# Fitting a minibinder to the helices of tubulin-specific chaperone A

A lone methionine sits among the many charged side chains of this helical site on tubulin-specific chaperone A from Agaricomycetes. A 63-residue minibinder was modelled against the site and mutated in successive trials, each built on the running best. All structures and binding outcomes here were computed rather than measured.

Target sequence: MSDIATIRRQLKIKTGVVKRLTKEVKVYEAEVEVLQKRLDKFIEESAEEWDIKNGRKVLEEGMKMIPDTQNRLSNYAKELVDIVGHAKQEPAFNGDADLAAAEDALKNAGFTS

Starting binder sequence: MSEEEEREERLREFLEDLERIISDNEEDIIRVAASGGGASEDARMVLEDFLRPLRFLFNKYRP

Predicted complex (target, then binder):
């Protein structure tokens, strides 16, 4: 029993994080598309140099957000996989809702087991 | 579109992004706090995950 509460707490915390980061990757992918189009429009319309320079800088920052978020997602998903593995060894987690939610979050993030 | 309409649209976009960042992170922050965790690793994790999108939001809308 002493490890059950710890496993449950970590299931809840890391499930939430994996779900959020999965969503954030998609947000930044969409954002980069918007920023690229904005920069392309600045260049096409011969906008002033500072508008083009700033648009390029923001696009570069947005492009970095994608791999950074993917890397954080991967790290926490691997932690969640380990926590799920521990939970599956405990009879107390048979049919457990927190365990099922964790497995669903991993599936949606592309980390099936 | 007038300059005033453009400013209003940018402000709306900023507020929508800010609301999304708060909404998406609020539950994780409360969950870590409510677990009595305050284990520095979990607290650091949710804080860093909250601050990163905020910094990007600020840079995106800086005049």
């Amino acid at each position: 029993m002493s490890d059950i509460a710890t496993i449950r707490r970590q299931l809840k915390i890391k499930t939430g994080v994996v779900k959020r980061l999965t969503k954030e990757v998609k947000v930044y992918e969409a954002e980069v598309e918007v920023l690229q189009k904005r920069l392309d429009k600045f260049i096409e319309e011969s906008a002033e140099e500072w508008d083009i320079k700033n648009g390029r800088k923001v696009l570069e920052e947005g492009m970095k957000m994608i791999p950074d978020t993917q890397n954080r997602l991967s790290n926490y998903a691997k932690e969640l996989v380990d926590i799920v593995g521990h939970a599956k060894q405990e009879p107390a987690f048979n049919g457990d809702a927190d365990l099922a939610a964790a497995e669903d979050a991993l599936k949606n993030a592309g980390f099936t087991s | 579109m007038s300059e005033e309409e453009e400013r209003e649209e940018r402000l709306r976009e900023f507020l929508e992004d800010l609301e999304r960042i708060i909404s998406d992170n609020e539950e994780d922050i409360i969950r870590v706090a409510a677990s009595g965790g305050g284990a520095s690793e979990d607290a650091r994790m949710v804080l860093e995950d909250f601050l990163r999108p905020l910094r990007f939001l600020f840079n995106k809308y800086r005049p």

Mutations always refer to the binder, which met the target with two helices.

## The second helix and its surroundings

In trial 1, our calculations indicated that R52V strongly disfavored complex formation. Binder Arg52, in the second helix, had formed a salt bridge with target Asp68, despite lying near the like-charged Arg72. Valine only rested against target Met65, which suggested that the position needed reach and positive charge.

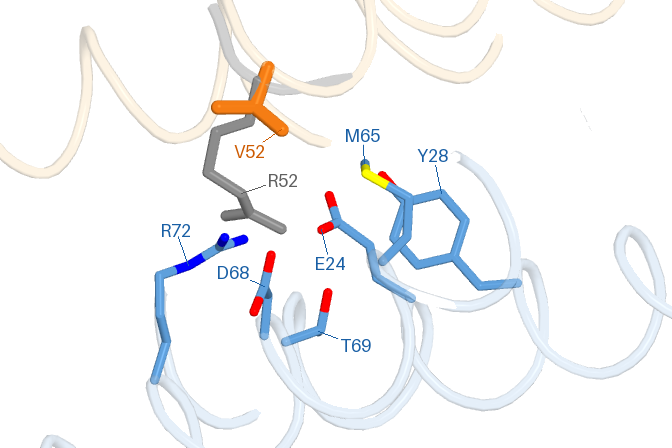
R52V, with the old side chain in gray, the new one in orange and target residues, including Met65, Asp68 and Arg72, in blue. Dashes in these pictures mark polar contacts in a single prediction; the text counts only contacts that most of the models share.

The predicted verdict on M45R, in trial 2, was unchanged binding. Binder Met45 had packed against target Lys14, Val17 and Tyr76. Arginine kept Tyr76 and paired with Glu79, but brought its charge close to Lys14, and binder Glu48 lost its bridge to target Arg72. Gains and losses apparently cancelled, and methionine stayed.

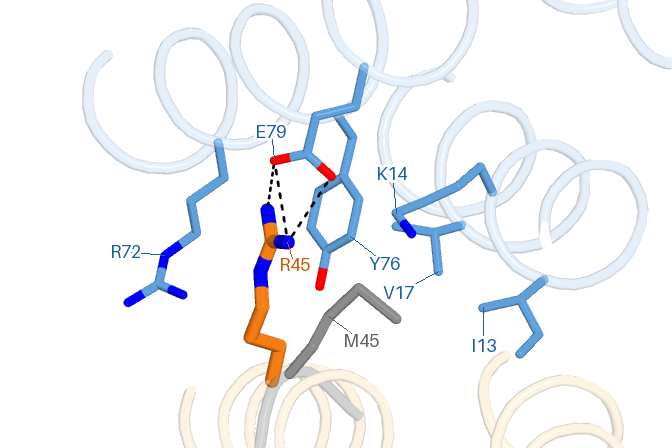
M45R near target Lys14, Val17, Tyr76 and Glu79.

What R10T/N25Q/D42I did in trial 3 was sharply reduce predicted binding. The variant could not be placed reliably on the target. In the first helix, binder Arg10 had lain near target Arg38, and Asn25 had grazed Arg20 and Glu24. In the second, Asp42 had bridged to target Arg9 and Lys14 and hydrogen-bonded to Gln10. Losing that carboxylate was a plausible cause, but no mutation here was tested alone.

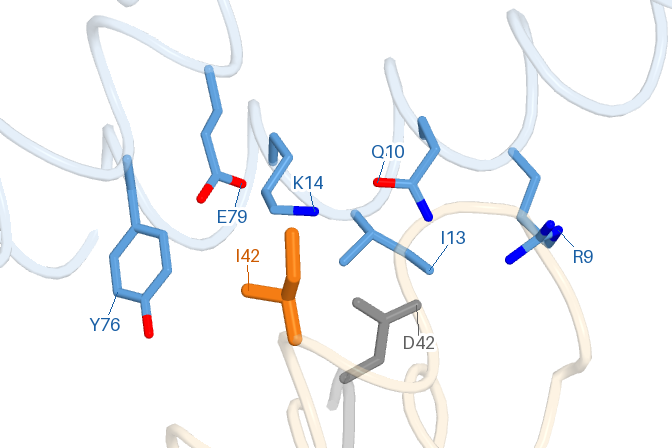
D42I, laid onto the earlier design's pose, near target Arg9, Gln10 and Lys14.

Versus the running best, the F56L variant of trial 4 was predicted to be much the weaker binder. Binder Phe56 had spread across target Tyr28, Glu31, Glu61, Gly62 and Met65, whereas leucine reached only Glu61 and Gly62. A glycine leaves a hollow on a helix surface, and the broad ring probably covered this one and its rim as leucine could not.

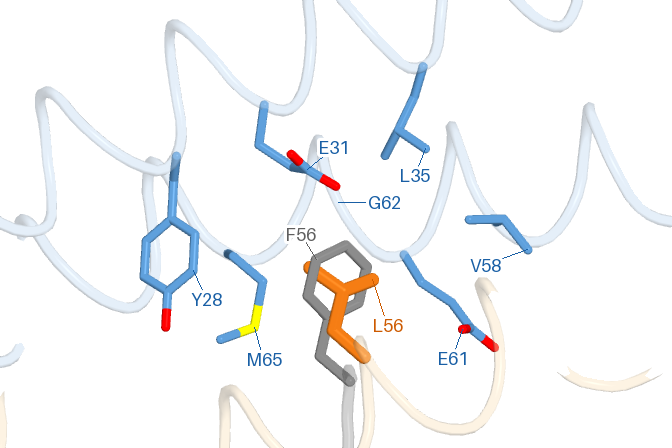
F56L among target Tyr28, Glu31, Glu61, Gly62 and Met65.

## The edges of the interface

In trial 5, the calculations indicated that R10Y disfavored complex formation. Tyrosine removed the like-charge pairing of binder Arg10 with target Arg38 but found no lasting contact of its own. Farther away, binder Arg52 lost its bridge to target Asp68. The local contacts did not explain the result, and Arg10 stayed.

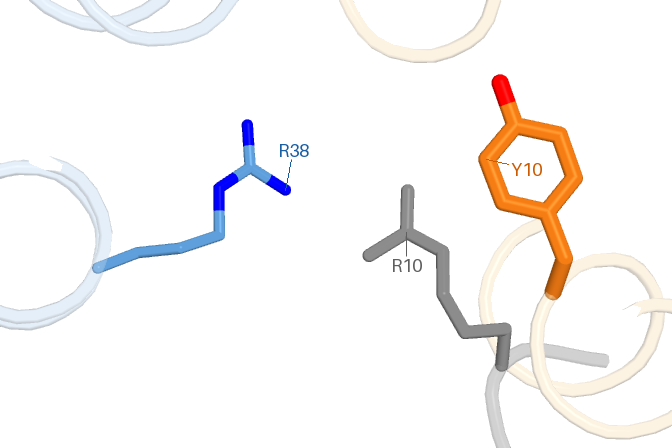
R10Y near target Arg38.

For N59I, in trial 6, the computed verdict was improved binding. Late in the second helix, binder Asn59 had both touched and hydrogen-bonded to target Glu61, and isoleucine kept only the packing. An exposed hydrogen bond competes with water, so nonpolar contact with the glutamate's carbon chain may have been worth more. This variant became the running best.

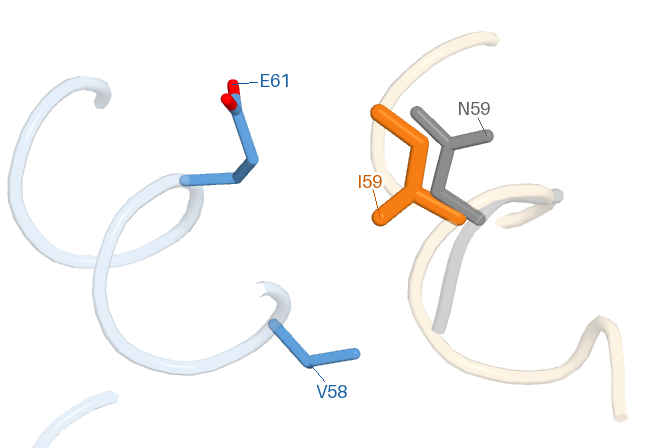
N59I beside target Val58 and Glu61.

Tried on this new background in trial 7, M45R essentially left predicted binding as it was. Arginine again kept target Tyr76 and traded packing on Lys14 and Val17 for a bridge to Glu79, with Lys14 close enough to repel it. It was not carried forward.

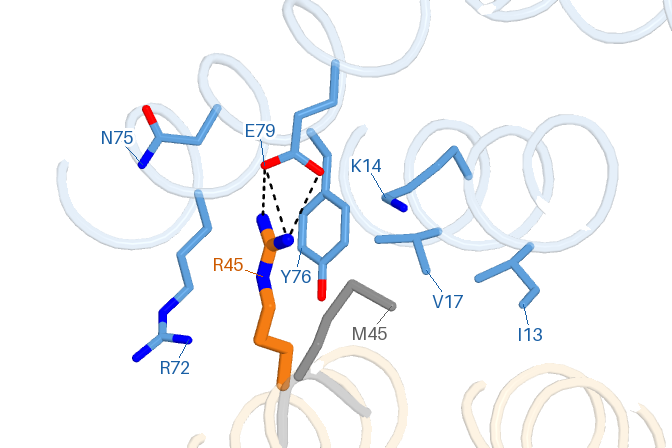
M45R near target Lys14, Val17, Tyr76 and Glu79.

## Around target Tyr28 and Glu24

Against the running best, the V32I/G38E/P53D variant of trial 8 was predicted to be an equally good binder. Binder Ile32 touched target Ile13, as valine had. In the loop, Glu38 formed a bridge to target Arg9, which glycine had only grazed, while binder Ser35 and Asp42 lost their polar links to that arginine. Pro53 had scarcely reached target Tyr28 and Met65, whereas Asp53 hydrogen-bonded to Tyr28, close to the like-charged Glu24. The set was not kept.

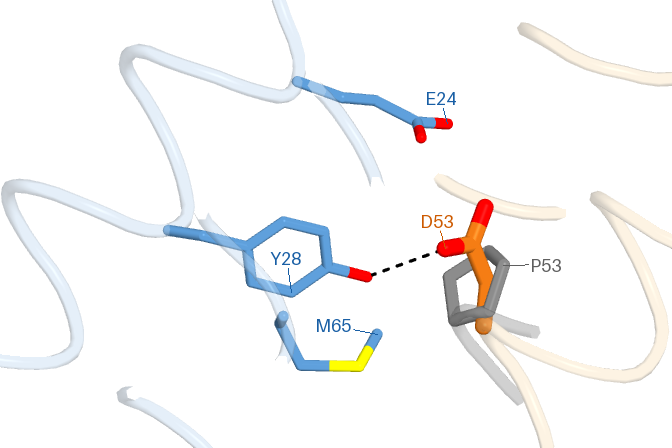
P53D, one of this trial's mutations, near target Glu24, Tyr28 and Met65.

In trial 9, the calculations indicated that P53D alone favored complex formation. Aspartate again bonded to target Tyr28 near Glu24, while binder Asp42 gave up target Arg9 and touched Ile13. Proline lacks the backbone hydrogen that helps hold a helix together, so its removal may have mattered as well as the new bond. P53D joined the running best, and its two earlier companions seemed, between them, to have masked its benefit.

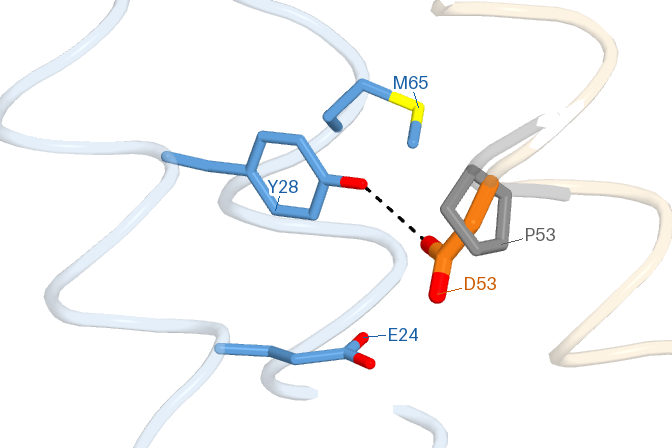
P53D near target Glu24, Tyr28 and Met65.

The predicted verdict on D24L/S35A/M45R, in trial 10, was improved binding. In the first helix, binder Asp24 had bridged to target Lys23, whereas leucine lay against Arg20, Lys23 and Glu24, whose carbon chains can offer a nonpolar surface. Ala35 touched target Arg9, as serine had. Arg45 kept Tyr76 and added its usual bridge to Glu79 near Lys14, and binder Asp42 gained a hydrogen bond to Tyr76. M45R had been neutral alone, which pointed toward the other two mutations without separating them. All three were carried forward.

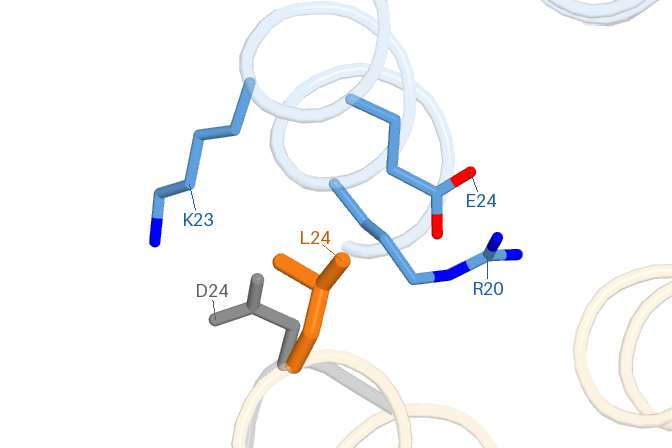
D24L against target Arg20, Lys23 and Glu24.

## The target's basic face and its borders

What A35S/D49L/D53H did in trial 11 was greatly reduce predicted binding. No dependable pose emerged. The mutations reverted the alanine beside target Arg9, removed binder Asp49's bridges to target Arg20 and Arg72, and replaced the aspartate bonded to Tyr28. Leucine between two arginines looked the poorest chemical match, although this trial could not single it out.

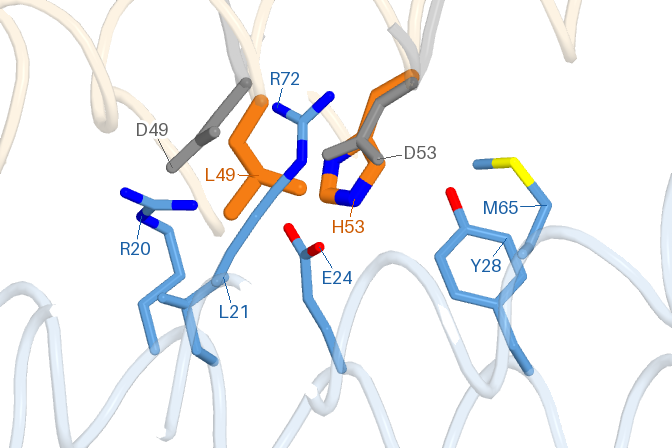
D49L and D53H, laid onto the earlier design's pose, near target Arg20, Glu24, Tyr28 and Arg72.

Compared with the running best, the R45Y/D49E/I59Y variant of trial 12 was expected to be a far weaker binder. Binder Tyr45 packed against target Lys14 and Tyr76 without the Glu79 bridge, and Tyr59 touched Val58 as well as Glu61. Glu49 still paired with target Arg72, but lost the bridge to Arg20 and approached Glu24. Binder Asp28 also slipped off target Gly16 and Val17. Glutamate may have been too long, though either tyrosine could have contributed.

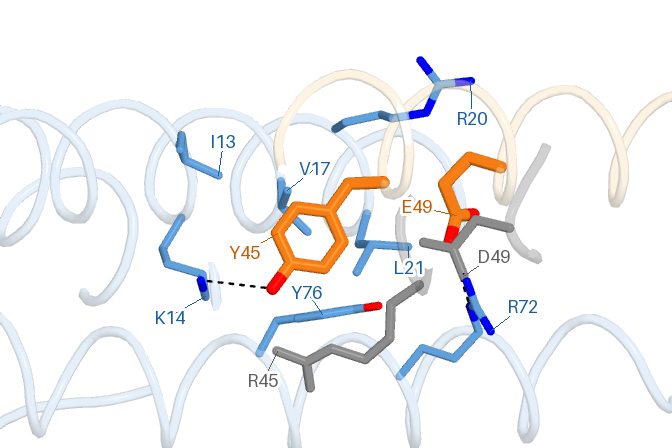
D49E and R45Y near target Lys14, Arg20, Arg72 and Tyr76.

In trial 13, the calculations indicated that R31S was neutral toward complex formation. Binder Arg31, in the first helix, had lain against target Lys12 and Ile13, and serine only brushed Ile13. That packing apparently contributed little, and the running best was unchanged.

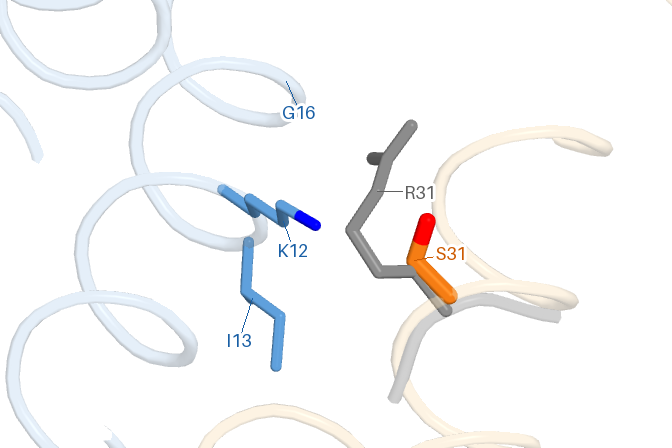
R31S near target Lys12 and Ile13.

For D49N, in trial 14, the computed verdict was greatly reduced binding. Asparagine is nearly the size of aspartate but uncharged. It still touched target Arg72, yet the bridges to Arg20 and Arg72 were gone. This isolated mutation argued that charge mattered here, consistent with the earlier variants in which position 49 could no longer pair with both arginines.

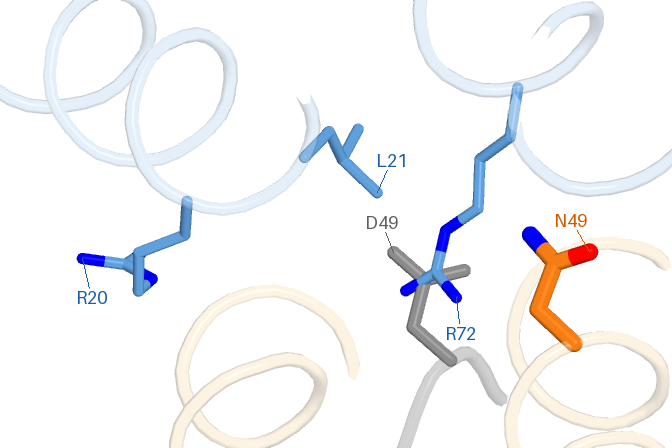
D49N near target Arg20 and Arg72.

What R45M did in trial 15 was leave predicted binding about where it stood. Methionine kept target Tyr76 and shed both the Glu79 bridge and the repulsion from Lys14, while binder Asp42 lost its bond to Tyr76. The two side chains again seemed interchangeable, and Arg45 stayed.

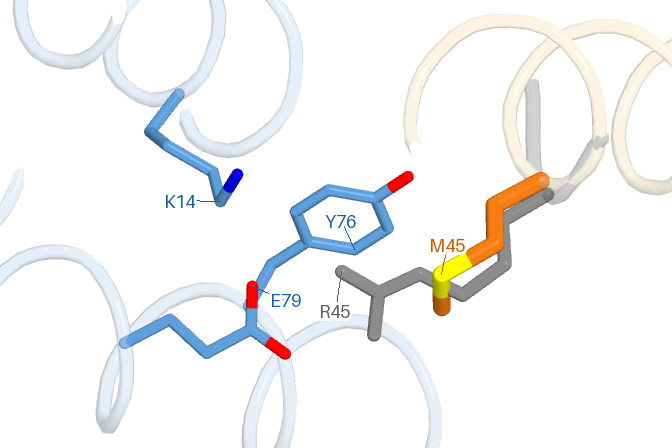
R45M near target Lys14, Tyr76 and Glu79.

Versus the running best, the D53G variant of trial 16 was predicted to bind about equally well. Glycine gave up the hydrogen bond to target Tyr28 and the closeness in charge to Glu24, while binder Arg52 gained contact with target Thr69. The bond thus looked dispensable, suggesting that P53D had helped mainly by removing proline. Asp53 was retained.

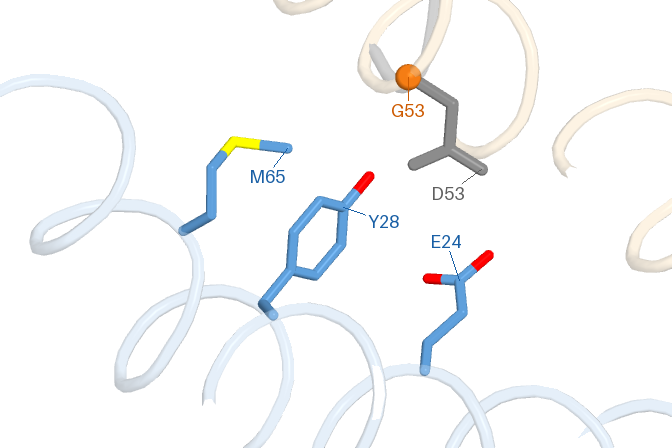
D53G near target Glu24 and Tyr28.

## The interface as a whole

The best design overall came from trial 10 and carried D24L/S35A/M45R/P53D/N59I. It had a confidently modelled interface and was predicted to bind far better than the starting design.

Final binder sequence: MSEEEEREERLREFLEDLERIISLNEEDIIRVAAAGGGASEDARRVLEDFLRDLRFLFIKYRP

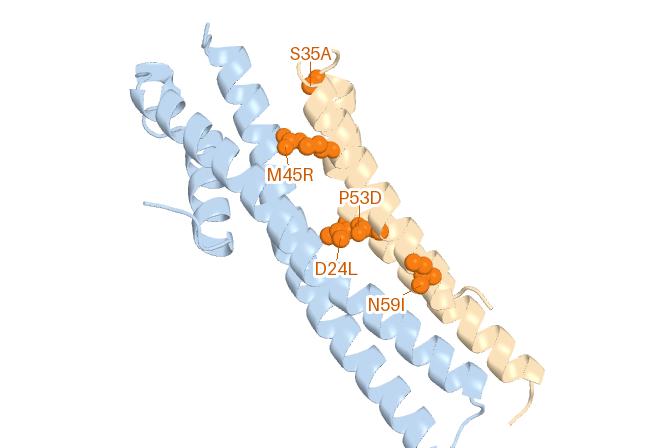
The final complex, with the target in pale blue, the binder in pale orange and side chains that differ from the start as orange spheres.

The predictions favored a binder built on three positions: aspartate at 49 between target Arg20 and Arg72, a long positive side chain at 52 reaching target Asp68, and a broad aromatic ring at 56 over target Tyr28, Gly62 and Met65. Around these, they favored isoleucine at 59 against target Glu61 and aspartate or glycine rather than proline at 53. Leucine at 24 and alanine at 35 were supported only as part of a group, and the case for keeping aspartate at 42 was similarly indirect. Position 45 accepted methionine or arginine, and position 31 tolerated serine.

The changes to avoid, by these predictions, were neutralizing Asp49, shrinking Arg52 or Phe56, and replacing Arg10 with tyrosine. An extra salt bridge at the edge of the site did not by itself improve predicted binding.